Side-chain replacements in a minibinder against a DUF3168 protein

The target was a DUF3168 domain-containing protein from Xanthobacteraceae.

Target sequence: MSQTTLDHHLVDALFEVVPEDWRAFRLTVAPPATAGAPPVIALFNPDRADAVGAPGAEVERLVGEIIAVLEREKRPWPQLSYSGHLEEDGEWRLRIVAPLPADAGSSSAPA

Starting minibinder sequence: QPPSIKVKLTIEYEGKVMSMEATDGKVISYEFVGVPESEREEMMMIMMRIMMRLMRRMRRRMRRRRR

This is the structural model for those sequences.
């Protein structure tokens, strides 16, 4: 399964766990500080710094699948970010920050 | 008759945009970039599921504000 398809499955799972009264969310994924540990996952509301959510098992599973794809393809990933916010007109806009596939702009380009 | 509910979802990667717009559960437009042909049906199903969730969330917000 492609990273893009997995990212959309993750967005689907996020909307299931993001509280209905939130107008914004951000999921961050960082590498573990210790090799072999699970990745560091945080879900929060950027509009309210004290608002923290629980990602849940499905989000954690999908994050693991995404990381496995990135590592199998040897793409460095310093952090993943899945952000969303609800515009005044009812449009949700999401931004995914993840390594570019074979893109020279991220210093992950092969020699 | 409740008012029509319009929902739009836009997902951006660096320089790539995927979007879908729907009104009352009907898809009006969509655009998928960088999706392999073999995965386009699955992508459509996922995006439609997300849109349905967003419609339910919007409908609840409208009822809560009226009540």

Every structure and every effect on binding described here was predicted by computer, and none was measured.

1. We begin on the binder's helix with p.Leu54Arg. In the starting design, which served as the template until a mutant improved on it, Leu54 rested against the target's Phe15 and Trp92. Predicted binding was weaker with arginine. The mutant could not be placed reliably on the target, so its contacts were unknown, but a charged group was probably a poor substitute for leucine beside those two hydrophobic rings.

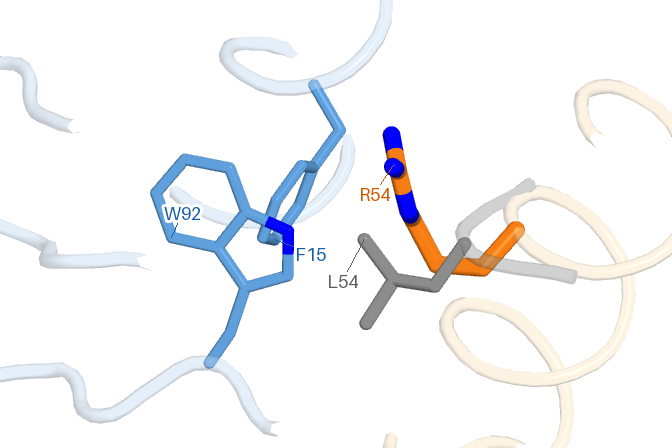
The binder's p.Leu54Arg is shown with target Phe15 and Trp92, with the old side chain in gray, the new one in orange and the target's residues in blue. Dashes in these pictures mark polar contacts in a single prediction; a bond that most other predictions lack is treated as absent in the text.

2. One position back, p.Arg53Phe replaced a binder arginine that formed salt bridges with target Asp12 and Glu16 and lay against Phe15 and Glu16. This mutant was predicted to bind more weakly than the template. No trustworthy arrangement of the complex emerged, though removing a positive charge from between two acidic residues was a plausible cause.

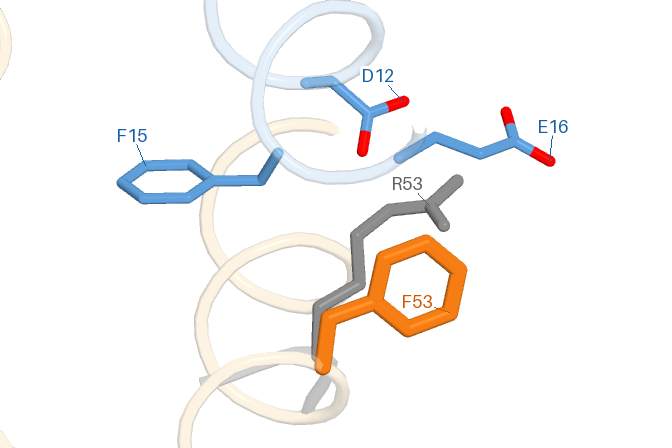
The p.Arg53Phe mutant is overlaid on the earlier design's pose, with target Asp12, Phe15 and Glu16.

3. Earlier in the same helix, p.Glu42Asp shortened a side chain that touched target Thr5 and hydrogen-bonded to His9. Predicted binding was essentially unchanged, and the template stayed. The aspartate kept the charge but made no lasting contact with the target, which suggested that the glutamate's two interactions had contributed little.

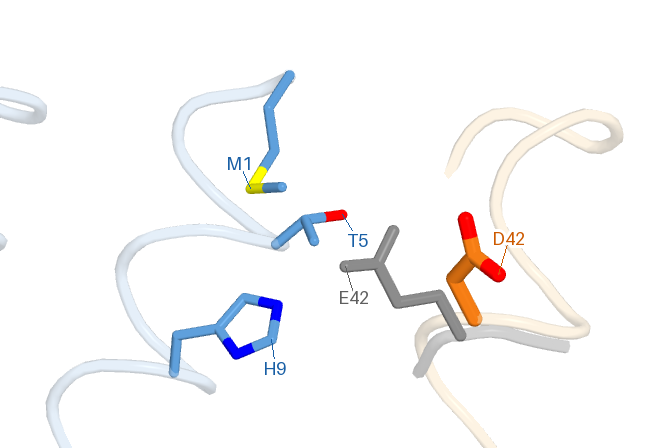
The binder's p.Glu42Asp is shown with target Met1, Thr5 and His9.

4. Next door, p.Met43Leu changed a binder methionine that sat against Thr4, Thr5 and His8 of the target's helix. Predicted binding became stronger, and this mutant became the template. Leu43 touched target Thr4 and His8, while binder Lys16 gained a hydrogen bond to Thr4. Leucine is hydrophobic like methionine but less flexible, so it may have occupied the site while giving up less freedom of movement.

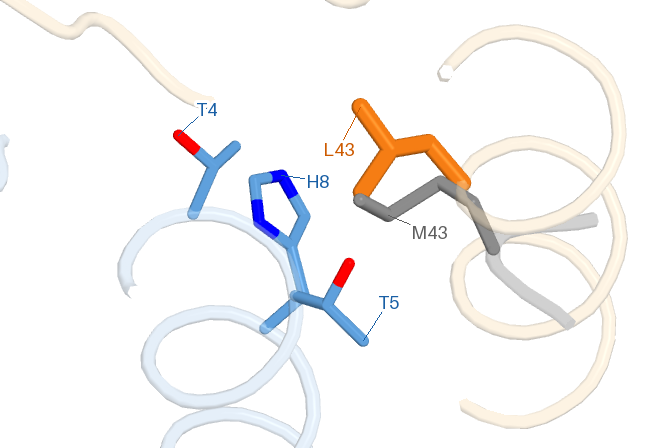
Target Thr4, Thr5 and His8 are drawn around the binder's p.Met43Leu.

5. Now to the binder's first strand, and p.Glu12Gln. In the template, Glu12 made backbone hydrogen bonds with target Leu94 and Ile96, plus a salt bridge with Arg95. The replacement left predicted binding about where it was and was not kept. Glutamine lost the salt bridge but preserved the backbone pairing, and binder Tyr13 gained a hydrogen bond to target Thr4. The link to Arg95 seemed dispensable in this template.

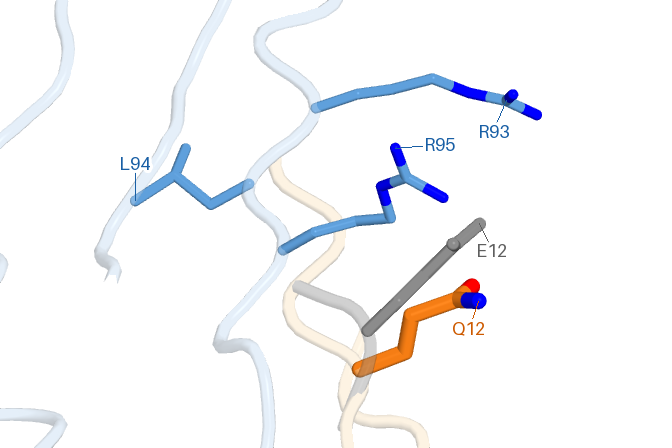
The binder's p.Glu12Gln appears beside target Arg93, Leu94 and Arg95.

6. On the binder's second strand, p.Met18His altered a residue that leaned on target His8. There was no appreciable change in predicted binding, so methionine stayed. The new histidine still touched His8 and also hydrogen-bonded to it. Elsewhere, binder Arg57 gained contact with target Glu20, while binder Lys16 lost its bond to target Thr4. These gains and losses may simply have cancelled.

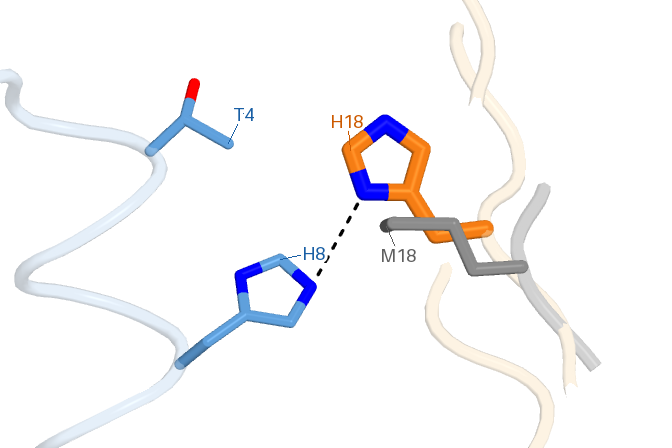
The binder's p.Met18His is shown with target Thr4 and His8.

7. With p.Arg53Leu we return to the binder arginine that bridged to target Asp12 and Glu16. In this template it also bonded to the backbone of Asp12 and lay against Phe15 and Glu16. Weaker predicted binding followed. Leucine still touched both acidic residues, and new contacts joined binder Leu9 to target Leu94 and binder Tyr13 to target Pro101, but the salt bridges were gone. Since phenylalanine had also fared worse, this position probably needed charge pairing more than hydrophobic bulk.

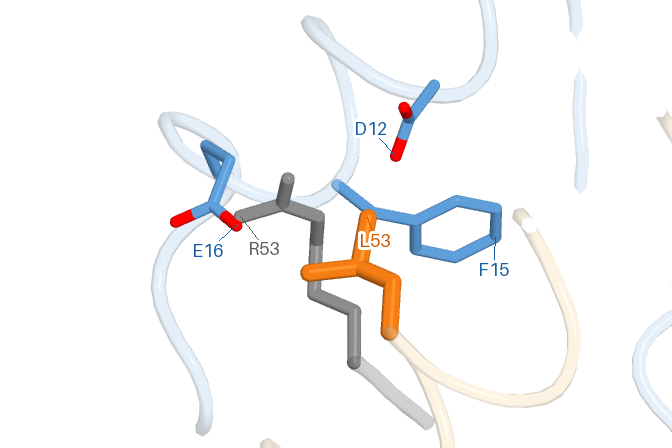
Target Asp12, Phe15 and Glu16 are drawn with the binder's p.Arg53Leu.

8. A helical turn further along, p.Arg57Leu replaced an arginine that touched target Phe15 and hydrogen-bonded to the backbone of Phe15, Val18 and Pro19. Predicted binding weakened. Leucine only grazed Phe15; binder Arg60 also stopped resting on target Glu20, and binder Arg61 no longer sat near the like-charged target Arg23. The likely cost was the loss of a long hydrogen-bond donor that could reach the backbone where the target's helix gave way to a loop.

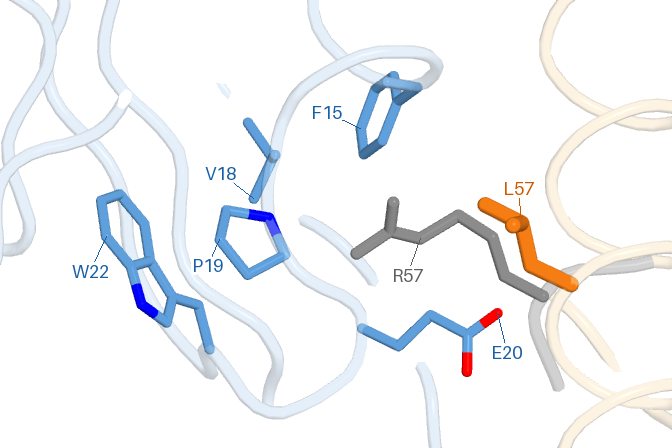
The binder's p.Arg57Leu is shown with target Phe15, Val18, Pro19, Glu20 and Trp22.

9. In the middle of the binder's helix, p.Ile50Tyr changed a side chain nestled against target Val11, Asp12 and Phe15. Here predicted binding was far weaker. The mutant had no dependable placement from which to read contacts. One reasonable inference was that tyrosine's large ring and polar hydroxyl did not fit where the two helices met.

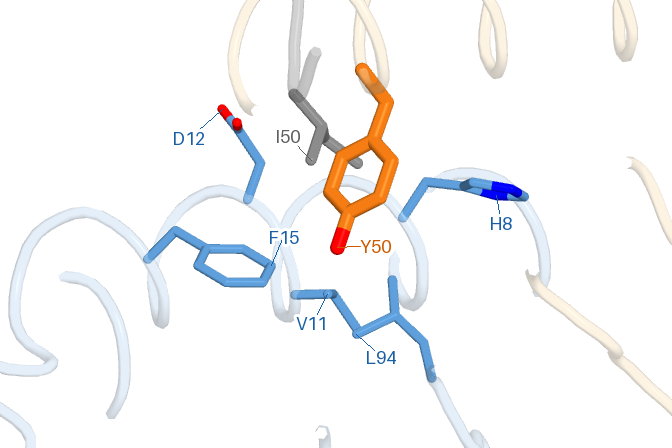
Target His8, Val11, Asp12, Phe15 and Leu94 are drawn around the binder's p.Ile50Tyr.

10. The replacement p.Leu9Val trimmed a residue on the binder's first strand that only brushed target Trp92 and Leu94. The mutant came out with weaker predicted binding. Valine brushed the same pair, while binder Tyr13 no longer lay against target Asp7. The contacts at position 9 did not explain the result, although a shorter side chain might have altered the binder's own packing.

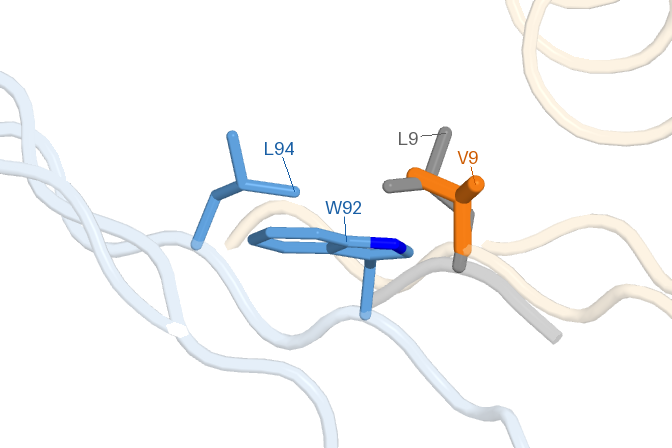
The binder's p.Leu9Val appears with target Trp92 and Leu94.

11. Back on the helix, p.Leu54Asn put a polar residue of similar size where leucine met target Phe15 and Trp92. Binding was predicted to be weaker. Asparagine still touched Phe15 and formed a hydrogen bond to Trp92, while binder Tyr13 lost its packing against target Asp7. Taken with the arginine mutant, this suggested that the aromatic patch preferred a nonpolar partner, even when a hydrogen bond was on offer.

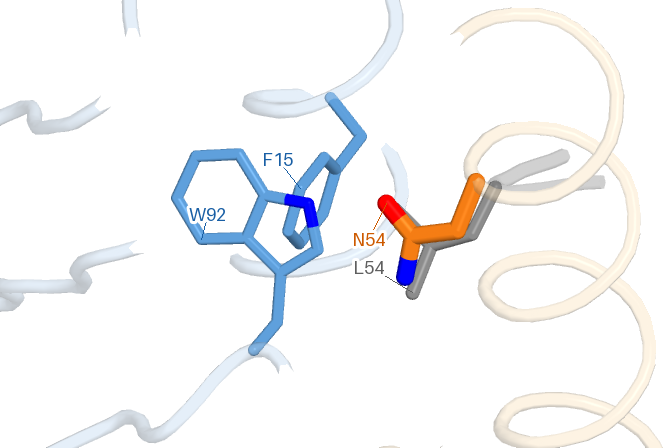
The binder's p.Leu54Asn is shown beside target Phe15 and Trp92.

12. The mutant p.Glu12Leu revisited the binder glutamate that paired with the backbone of target Leu94 and Ile96 and bridged to Arg95. Predicted binding held roughly steady, and the template was retained. Leucine kept the backbone bonds and lay against Arg95, while binder Lys16 lost its hydrogen bond to target Thr4. As with glutamine, strand pairing appeared to matter more than the charge interaction with Arg95.

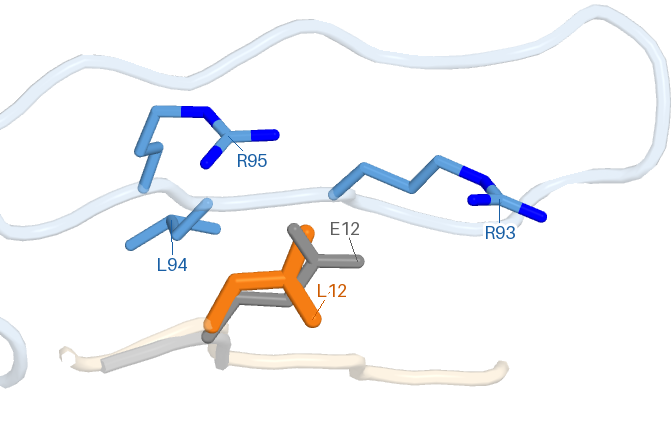
Target Arg93, Leu94 and Arg95 are drawn with the binder's p.Glu12Leu.

13. Along that same strand, p.Lys8Asp reversed the charge of a residue that touched target Glu91 and shared a backbone hydrogen bond with Trp92. The result was weaker predicted binding. Both contacts survived, but the aspartate placed its negative charge close to that of Glu91. Repulsion between the two was the simplest explanation.

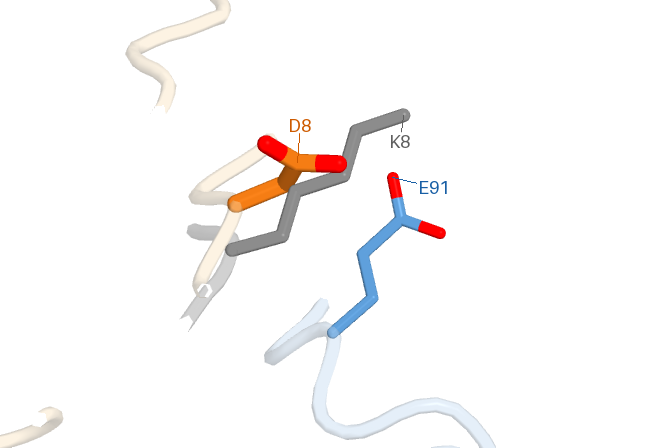
The binder's p.Lys8Asp is shown with target Glu91.

14. Two residues on, p.Thr10Trp replaced a binder threonine that hydrogen-bonded to target Glu91 and paired with the backbone of Trp92 and Leu94. Relative to the template, predicted binding was weaker. Tryptophan maintained the backbone pairing and rested on target Arg93, but the bond to Glu91 disappeared. A small hydroxyl-bearing side chain probably suited this polar face of the strand better than a bulky ring.

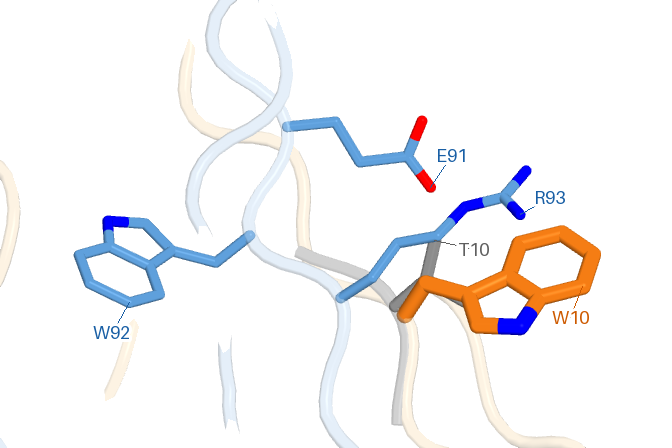
The binder's p.Thr10Trp appears with target Glu91, Trp92 and Arg93.

15. With p.Leu43Ser, a small polar residue took the place of the binder leucine that contacted target Thr4 and His8. Predicted binding grew weaker, so leucine remained. Serine scarcely reached His8 and no longer met Thr4. Across methionine, leucine and serine, the site seemed to favor a hydrophobic side chain long enough to span both target residues.

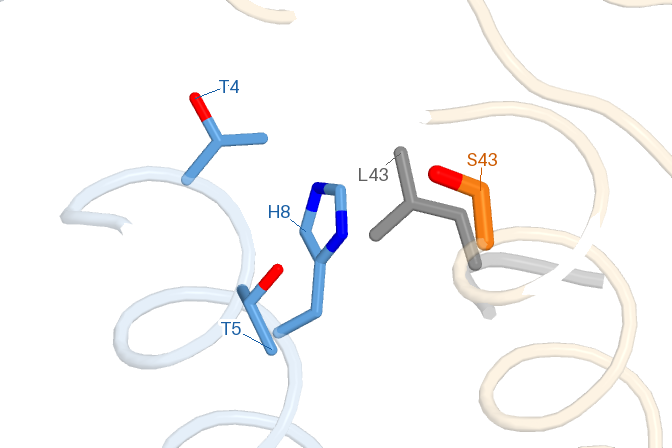
Target Thr4, Thr5 and His8 are drawn beside the binder's p.Leu43Ser.

16. In the loop between the binder's first two strands, p.Gly15Asp changed a glycine that had no persistent contact with the target. Predicted binding was far stronger, and the mutant became the template. The aspartate made no persistent contact either. Elsewhere, binder Ile11 gained contact with target His8 and binder Arg57 with target Glu20, while binder Glu12 lost its salt bridge to target Arg95. Direct contacts did not explain so large a gain. Aspartate is common in turns and less flexible than glycine, so it may have steadied the loop and positioned the adjoining strand.

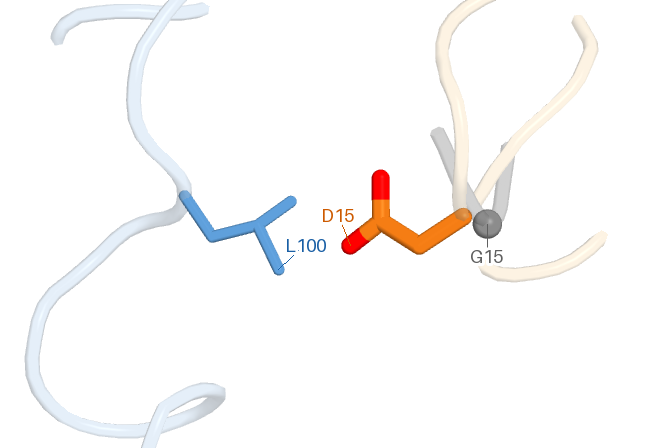
The binder's p.Gly15Asp is shown with target Leu100.

17. On this template, p.Glu12Gln was tried again. Binder Glu12 still paired with the backbone of target Leu94 and Ile96, but its salt bridge now went to Arg93. Predicted binding was much weaker, and glutamate stayed. Glutamine preserved the backbone bonds but lost the bridge, and binder Ile11 lost contact with target His8. A replacement that had been neutral was now costly, perhaps because the Arg93 bridge supported the arrangement adopted with binder Asp15. Tolerance in one template did not guarantee tolerance in the next.

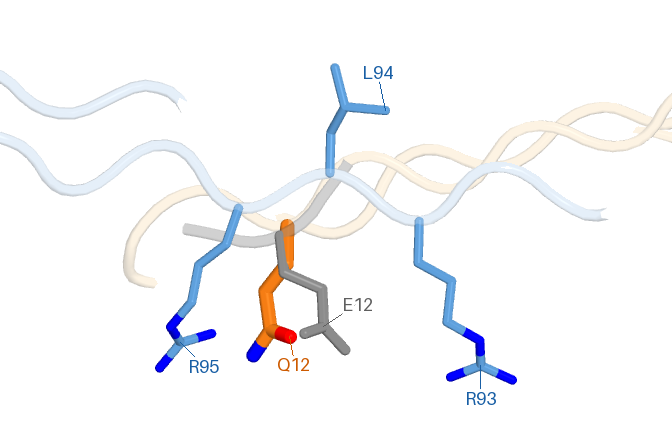
Target Arg93, Leu94 and Arg95 are drawn around the binder's p.Glu12Gln.

The best design was therefore mutant 16, which carried p.Met43Leu and p.Gly15Asp. Its predicted binding was far stronger than that of the starting design, and its interface was modelled with confidence.

Final sequence: QPPSIKVKLTIEYEDKVMSMEATDGKVISYEFVGVPESEREELMMIMMRIMMRLMRRMRRRMRRRRR

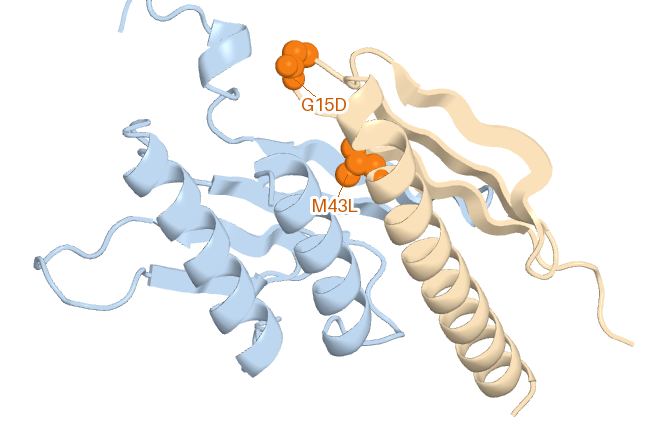
The whole final complex is shown with the target in pale blue, the binder in pale orange and the side chains from p.Met43Leu and p.Gly15Asp as orange spheres.

So what did this target want from a binder? Along its strand, the predictions favored backbone pairing between binder positions 8, 10 and 12 and target Trp92, Leu94 and Ile96. Near target Glu91, they preferred lysine to an acidic residue at binder position 8, and a small hydrogen-bonding threonine to tryptophan at 10. They also favored leucine over valine at 9 and aspartate in the loop at 15. With that aspartate present, they strongly preferred a negatively charged glutamate at 12, opposite target Arg93.

Along the target's helix, the predictions favored medium-sized aliphatic side chains: binder Leu43 against target Thr4 and His8, binder Ile50 against target Val11, Asp12 and Phe15, and binder Leu54 against target Phe15 and the nearby Trp92. Beside these they favored two binder arginines, Arg53 for the charges of target Asp12 and Glu16, and Arg57 for the target backbone at the helix end. The changes to avoid on the binder's helix, judging by predicted binding, were a small polar residue at 43, a bulky ring at 50, a polar or charged residue at 54, and a hydrophobic replacement for either arginine.